The target is a MazG-like NTP pyrophosphohydrolase domain-containing protein from Staphylococcaceae, and the sequence used here may cover only one domain. The site is a largely polar surface formed by several helices and their connecting loops.

Target sequence: MTNTLNQLVKAVEEWSIDKGLHNGNSFTQYAKSSEEMGEIAAALCRNDIDALRDGIGDVIVTLVILAQQNNMTLYECLEQAYGEIKDRKGVMSKDGSFIKEADLKE

The binder is an antibody Fv, and it starts as: VH: EVQLVESGGGLVQPGGSLRLSCAASGFTITNYEMHWVRQAPGKGLEWVASIRGRRGYTSYADSVKGRFTISADTSKNTAYLQMNSLRAEDTAVYYCARGGSLGGLIPNTYGALDYWGQGTLVTVSS VL: DIQMTQSPSSLSASVGDRVTITCRASQSDYYIVAWYQQKPGKAPKLLIYSTKYLFSGVPSRFSGSRSGTDFTLTISSLQPEDFATYYCQQRSSEGPVYTFGQGTKVEIK

This is the structural model for those sequences.
């Protein structure tokens, strides 16, 4: 049976609760997220697609747990973030970063 | 010691308004999600509203949306429920309750309401 | 407006009995449950949070578990002070919406 993204996020949340990770220290959890971001950078430098896929997934898992430690869900966080960006205007820079319209006037 | 004390209940006519207060002590309300839960006489518990964080992120049950407003005054460590356009079915004991912690406080009672006040009765009757 | 379905609505038991109360959540939308005890004229008290974790000061005869979409509160050996109404409660995974079951009254036989 193929899981939807929502089903996978719920499975991670349930796993976290079962292991008690949702009650952990948020600054420690932030440090784990930063470590996983570092692994992503290493994978990019090596052009290692398998490691990159794993790293992206691992960062998401750490963020799900961090949200729980603050009495929220990943869904709530994404809903807020998307609400801010859905009508945002801007352009892509020549090196691939998004520049908000407000920042273009420099 | 964690304590929650509700006040402001009373008798009000349909269509009227009432403001409930929940004075908190033993913790800082901006570090927790704060809730109102009501119980009609002889009935079960019904969640009403929640507020969290300094920016006041709020959520409401469908039955009260548009009529009730939850708020907080951090300087008084007090949460409020402004109830407008009251109906007979709003008659209940209203409890203030503390939800899960924010900012990585341990232990976190994630998704639960750990401490409750004793409630204040609201009666909506002609 | 969807409520948790508790069963039974009431039960009679004797001191020392093992008591179980079941709460069924809607399928994919709910994954954790809290349990509360309420005595007449009093506010509810938290017993179990996050399905299985005992709240501070709650006796160890209380426990919570899950099997599929069924959540269970168990009192291993009922005591005189345990005669009360019990509620399950969940929080939606997609937003901060809280829902209580209708309650289960535990009475002395």
């Amino acid at each position: 049976m193929t899981n939807t993204l929502n089903q996978l996020v719920k499975a991670v949340e349930e796993w976290s609760i079962d292991k008690g990770l949702h009650n952990g220290n948020s600054f420690t959890q932030y440090a784990k997220s930063s470590e996983e971001m570092g692994e992503i950078a290493a994978a990019l430098c090596r052009n290692d697609i398998d490691a990159l896929r794993d790293g992206i997934g691992d960062v998401i898992v750490t963020l799900v747990i961090l949200a729980q430690q603050n009495n929220m869900t990943l869904y709530e966080c994404l809903e807020q973030a998307y609400g801010e960006i859905k009508d945002r205007k801007g352009v892509m820079s020549k090196d691939g970063s998004f520049i908000k319209e407000a920042d273009l006037k420099e | 010691e964690v304590q929650l004390v509700e006040s402001g209940g009373g008798l009000v006519q349909p269509g009227g308004s009432l403001r409930l207060s929940c004075a908190a002590s033993g913790f800082t309300i901006t570090n927790y999600e704060m809730h109102w839960v009501r119980q009609a006489p002889g009935k079960g518990l019904e969640w009403v509203a929640s507020i969290r964080g300094r920016r006041g992120y709020t959520s409401y049950a469908d039955s009260v949306k548009g009529r009730f407003t939850i708020s907080a005054d951090t300087s008084k460590n007090t949460a409020y429920l402004q109830m407008n356009s009251l109906r007979a079915e709003d008659t209940a004991v209203y409890y203030c309750a503390r939800g899960g912690s924010l900012g990585g406080l341990i232990p976190n009672t994630y998704g639960a309401l750990d401490y409750w006040g004793q409630g204040t009765l609201v009666t909506v009757s002609s | 407006d969807i409520q948790m379905t508790q069963s039974p609505s009431s039960l009679s038991a004797s001191v020392g009995d093992r008591v179980t109360i079941t709460c069924r959540a809607s399928q994919s939308d709910y994954y954790i449950v809290a349990w509360y005890q309420q005595k007449p004229g009093k506010a509810p008290k938290l017993l179990i949070y996050s399905t299985k974790y005992l709240f501070s000061g709650v006796p160890s005869r209380f426990s919570g578990s899950r099997s599929g979409t069924d959540f269970t509160l168990t009192i291993s050996s009922l005591q005189p002070e345990d005669f009360a109404t019990y509620y399950c409660q969940q929080r939606s995974s997609e937003g901060p919406v809280y829902t209580f079951g209708q309650g289960t009254k535990v009475e002395i036989k």

Binder residues are marked HC (heavy chain) or LC (light chain) and numbered sequentially along each chain. Every structure and binding outcome here comes from computation, with nothing measured.

In the starting model, HC Glu33, HC Arg52, HC Tyr110, HC Gly111 and LC Arg91 converge on Asn71 in a target loop. LC also reaches along the target helix bearing Lys10, Glu14, Ile17 and Asp18.

The first candidate, HC Tyr57 to Glu with LC Arg91 to Tyr, is expected to lower affinity for the target sharply. HC Tyr57 has no consistent contact, whereas LC Arg91, in CDR-L3, hydrogen bonds to target Asn71 and forms a salt bridge with Glu76. Tyrosine cannot replace that positive charge, which is a plausible cause. However, the candidate cannot be placed reliably on the target, and the two substitutions are not separated. The starting design stays.

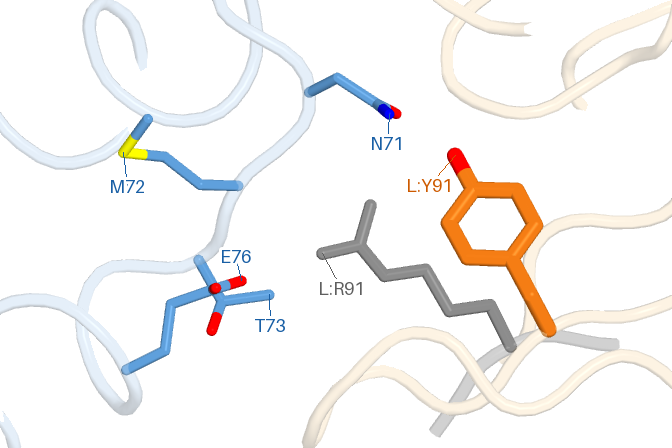
LC Arg91 to Tyr, with the old side chain in gray, the new one in orange, and target Asn71, Met72, Thr73 and Glu76 in blue. Dashes in these pictures mark polar contacts in a single prediction; the text goes by what most predictions agree on, which may be fewer bonds.

For the candidate with HC Leu102 to His and LC Glu94 to Tyr, predicted affinity improves. In CDR-H3, HC His102 rests against target Asn70, which the leucine only grazes. LC Tyr94 keeps the glutamate's contacts with target Asn6 and Tyr75 and adds a hydrogen bond to Lys10. Either substitution may supply the gain, which comes despite losses elsewhere, including the bond from HC Gly104 to target Asn70. Both are carried forward.

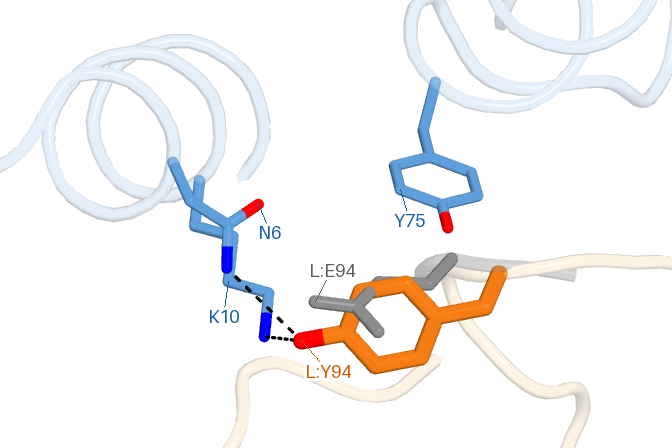
LC Glu94 to Tyr, beside target Asn6, Lys10 and Tyr75.

Next comes LC Gly95 to Ala with LC Tyr98 to Trp, and the predicted effect on binding is unfavorable. The backbone of LC Gly95 hydrogen bonds to target Glu76, while alanine hardly reaches it. LC Trp98 loses the tyrosine's faint contact with target Asn71, and LC Tyr94 loses its bonds to target Asn6 and Lys10. The added bulk may reshape CDR-L3. Neither substitution is kept.

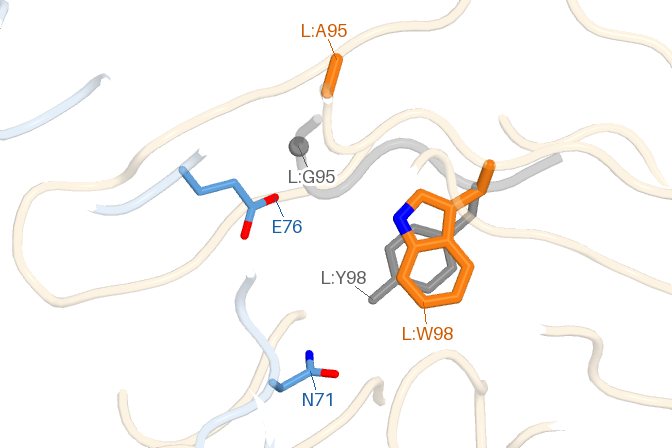
LC Gly95 to Ala and LC Tyr98 to Trp, with target Asn71 and Glu76.

If we introduce HC Asn108 to Tyr and LC Tyr30 to Lys, the prediction is looser binding. HC Asn108 hydrogen bonds to the backbone of target Gln69. Tyrosine bonds instead to the backbone of Gln68 and Asn71 and spreads across that stretch, but HC Gly111 loses its bond to target Asn71. LC Lys30 also gives up the ring's packing against target Lys10 and Glu14. The new contacts apparently fail to repay these losses, and the pair is dropped.

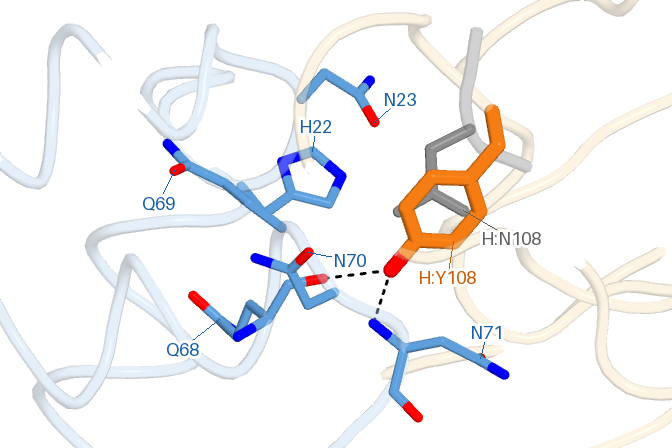
HC Asn108 to Tyr, among target His22, Asn23 and Gln68 through Asn71.

In terms of predicted binding, LC Arg91 to Lys is a step backward from the best design so far. Lysine keeps the salt bridge to target Glu76 but loses the hydrogen bond to the Asn71 backbone. This single substitution suggests that charge alone is insufficient: arginine's broad guanidinium group can serve both partners at once. The arginine stays.

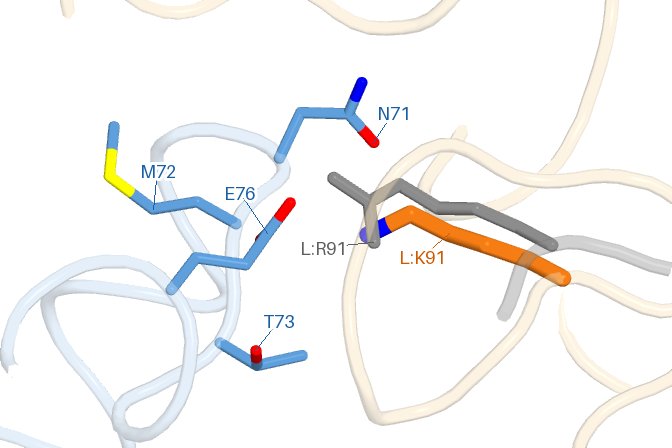
LC Arg91 to Lys, facing target Asn71, Met72, Thr73 and Glu76.

Under LC Ser50 to Leu and LC Gly95 to Asn, modelled binding is severely impaired. In CDR-L2, LC Ser50 hydrogen bonds to target His22; leucine lies against His22 and Ile17 but has no hydroxyl to offer. LC Asn95 loses the backbone bond to target Glu76. The disturbance spreads, as HC Tyr110 comes away from target His22 and Gln68 and LC Asp29 loses its salt bridge to target Lys10. Either substitution could be responsible, and both are discarded.

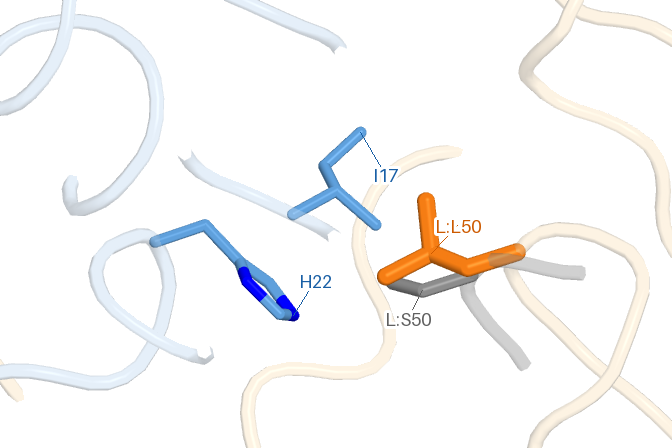
LC Ser50 to Leu, next to target Ile17 and His22.

LC Tyr53 to Lys together with LC Tyr94 to Gln is expected to lower affinity. LC Tyr53 hydrogen bonds to the backbone of target Ile17 and leans on His22, while lysine finds no lasting partner. LC Gln94 still meets target Tyr75 but no longer bonds to Asn6 or Lys10. A rigid ring tipped with a hydroxyl may suit these spots better than a flexible polar chain. Both tyrosines remain.

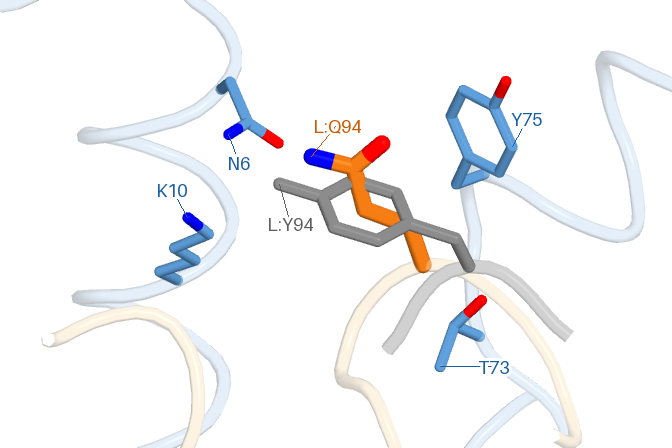
LC Tyr94 to Gln, with target Asn6, Lys10, Thr73 and Tyr75.

For the LC Tyr30 to His candidate, computed affinity holds roughly steady. Histidine loses the packing against target Lys10 and Glu14, but its CDR-L1 neighbor LC Tyr31 gains contact with target Glu14 and a hydrogen bond to Glu13, which may compensate. The best design so far is unchanged.

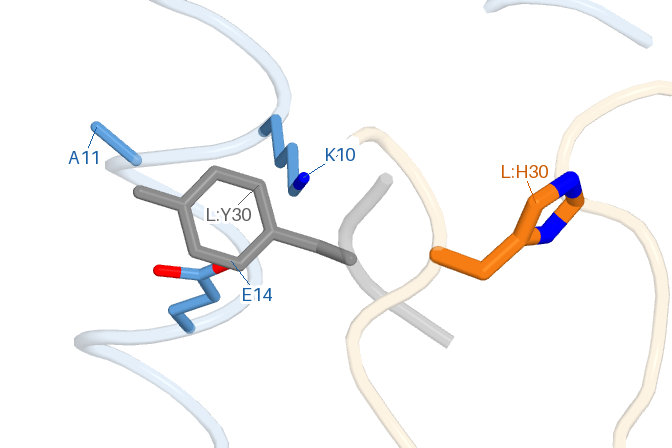
LC Tyr30 to His, near target Lys10, Ala11 and Glu14.

HC Tyr110 to Leu has a favorable predicted effect on binding. The tyrosine sits against target His22, Gln68 and Asn71. Leucine keeps His22 and Asn71 and exchanges Gln68 for Asn23 and Gln69, suggesting that a smaller hydrophobic side chain can fill this space. The LC contacts also shift: LC Tyr30 gains a backbone bond to target Lys10 and LC Tyr31 meets target Glu13 and Gln68, while LC Asp29 and LC Tyr94 lose polar contacts. The gain may therefore not be purely local. The leucine is carried forward.

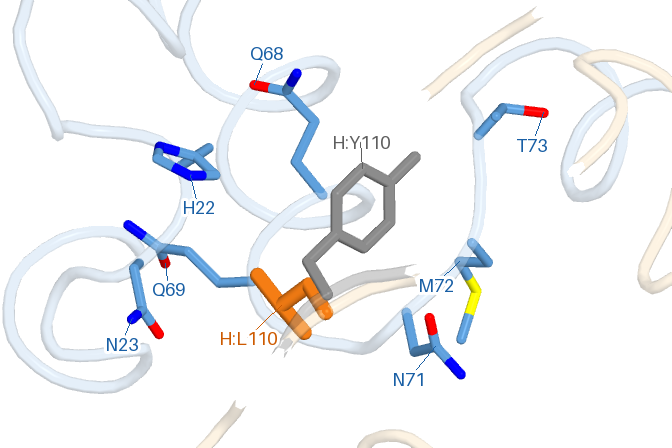
HC Tyr110 to Leu, with target residues including His22, Asn23, Gln68, Gln69 and Asn71.

If we introduce HC Gly103 to Trp and LC Gly95 to Lys, we see much looser binding in the model. HC Trp103 keeps the backbone bond to target Asn70, but its large ring adds no contact, and adjacent HC His102 loses its hold on that residue. LC Lys95 loses the backbone bond to target Glu76 and forms no salt bridge, despite the opposite charges. One or both loops may need glycine's small size or flexibility, and both glycines stay.

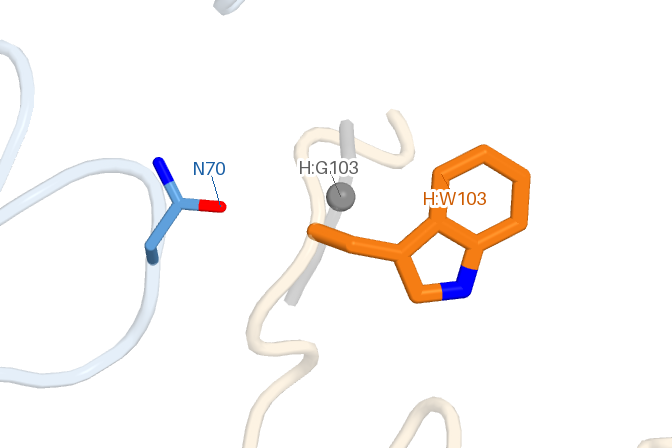
HC Gly103 to Trp, beside target Asn70.

In terms of computed binding, HC Gly104 to Leu falls behind the best design so far. The glycine only brushes target Ser26 and Asn70. Leucine settles against Ser26 and Phe27, but HC His102 again loses contact with target Asn70. The new packing may draw CDR-H3 away from a better position. The substitution is not kept.

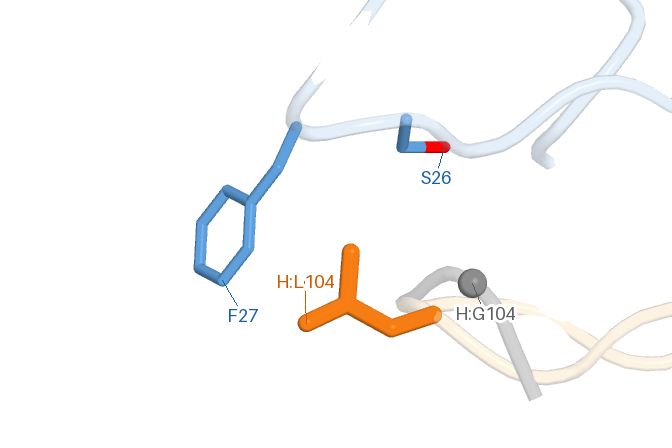
HC Gly104 to Leu, with target Ser26 and Phe27.

Under HC Leu105 to Gln and LC Ser93 to Arg, predicted binding is improved. Neither residue at HC position 105 contacts the target consistently. LC Arg93 keeps the serine's backbone bond to target Thr73, and its long side chain adds a hydrogen bond to Asn6, packing against Lys10 and a salt bridge with Glu13. LC Tyr94 also regains its bond to target Asn6. The contacts point toward the arginine, though no candidate tests it alone. Both substitutions are carried forward.

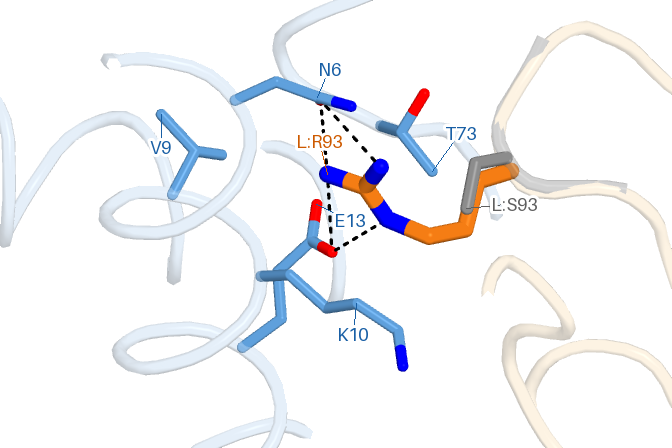
LC Ser93 to Arg, among target Asn6, Val9, Lys10, Glu13 and Thr73.

HC Arg52 to Glu combined with LC Arg91 to Ser is expected to lower affinity greatly. HC Arg52, in CDR-H2, hydrogen bonds to the backbone of target Asn70 and Asn71, and LC Arg91 links target Asn71 and Glu76. The candidate yields no trustworthy bound structure, so its contacts are unknown. Losing these hydrogen bond donors and adding negative charge near an acidic residue plausibly undermines the grip on the loop. Both arginines are retained.

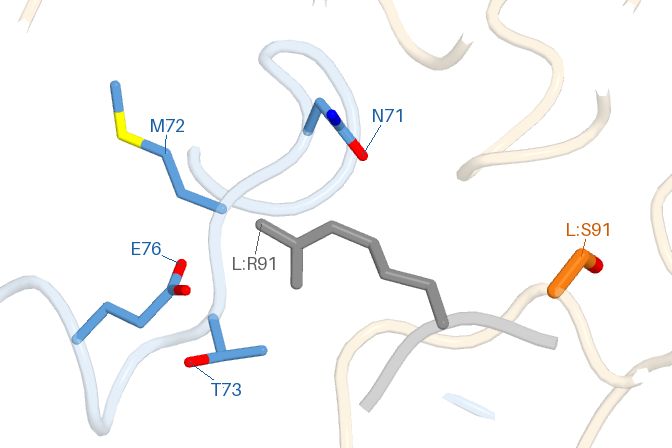
LC Arg91 to Ser, with target Asn71, Met72, Thr73 and Glu76.

For the HC Leu110 to Tyr candidate, which restores the starting residue, predicted affinity improves. Leucine at this point contacts target His22, Gln68 and Asn71; tyrosine keeps these and extends to Ile17. LC Tyr53 also gains contact with target Gly20, although some contacts elsewhere are lost. The opposite exchange is favored before HC Gln105 and LC Arg93 arrive, so the preference here appears to depend on the rest of the binder. The tyrosine is kept.

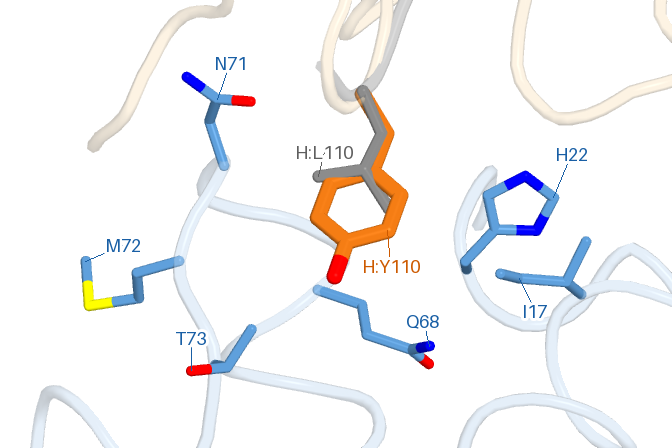
HC Leu110 to Tyr, with target residues including Ile17, His22, Gln68 and Asn71.

This candidate is the best design overall, with a confidently modelled interface and far better predicted binding than the start. Its net substitutions are HC Leu102 to His, HC Leu105 to Gln, LC Ser93 to Arg and LC Glu94 to Tyr.

Final sequence: VH: EVQLVESGGGLVQPGGSLRLSCAASGFTITNYEMHWVRQAPGKGLEWVASIRGRRGYTSYADSVKGRFTISADTSKNTAYLQMNSLRAEDTAVYYCARGGSHGGQIPNTYGALDYWGQGTLVTVSS VL: DIQMTQSPSSLSASVGDRVTITCRASQSDYYIVAWYQQKPGKAPKLLIYSTKYLFSGVPSRFSGSRSGTDFTLTISSLQPEDFATYYCQQRSRYGPVYTFGQGTKVEIK

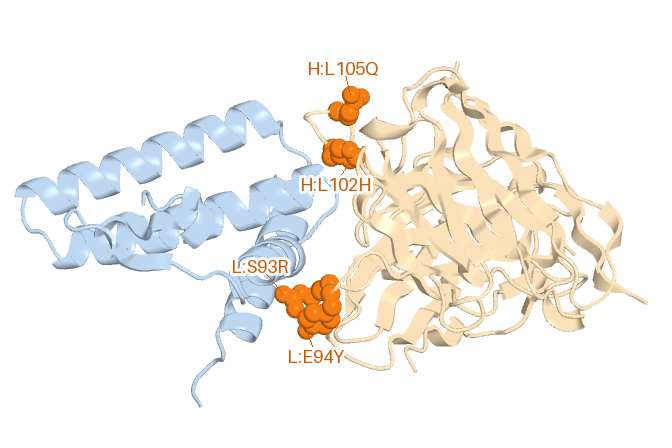
The whole final complex, with the target in pale blue, the binder in pale orange, and side chains that differ from the start as orange spheres.

The predictions favor a binder that surrounds target Asn70 and Asn71 with hydrogen bonds, here from HC Glu33, HC Arg52, LC Arg91 and the backbones of HC Gly103 and HC Gly111, with HC His102 and HC Asn108 alongside. The clearest preference is for arginine at LC position 91, which also pairs with target Glu76 and outperforms even lysine. HC position 110 suits a side chain that packs between target His22 and Asn71, with tyrosine preferred to leucine in the final setting.

Along the target's first helix and the stretch after it, the favored design combines packing with polar bonds. LC Arg93, LC Arg66 and LC Lys52 meet target Glu13, Glu14 and Asp18, respectively. LC Tyr53 and LC Tyr94 each offer a ring and a hydroxyl, and small LC Ser50 bonds to target His22.

The predictions argue against removing the arginines around target Asn71 and against adding bulk that costs existing contacts, as leucine does at HC position 104. They also lean toward keeping HC Gly103 and LC Gly95, although that evidence comes only from paired substitutions.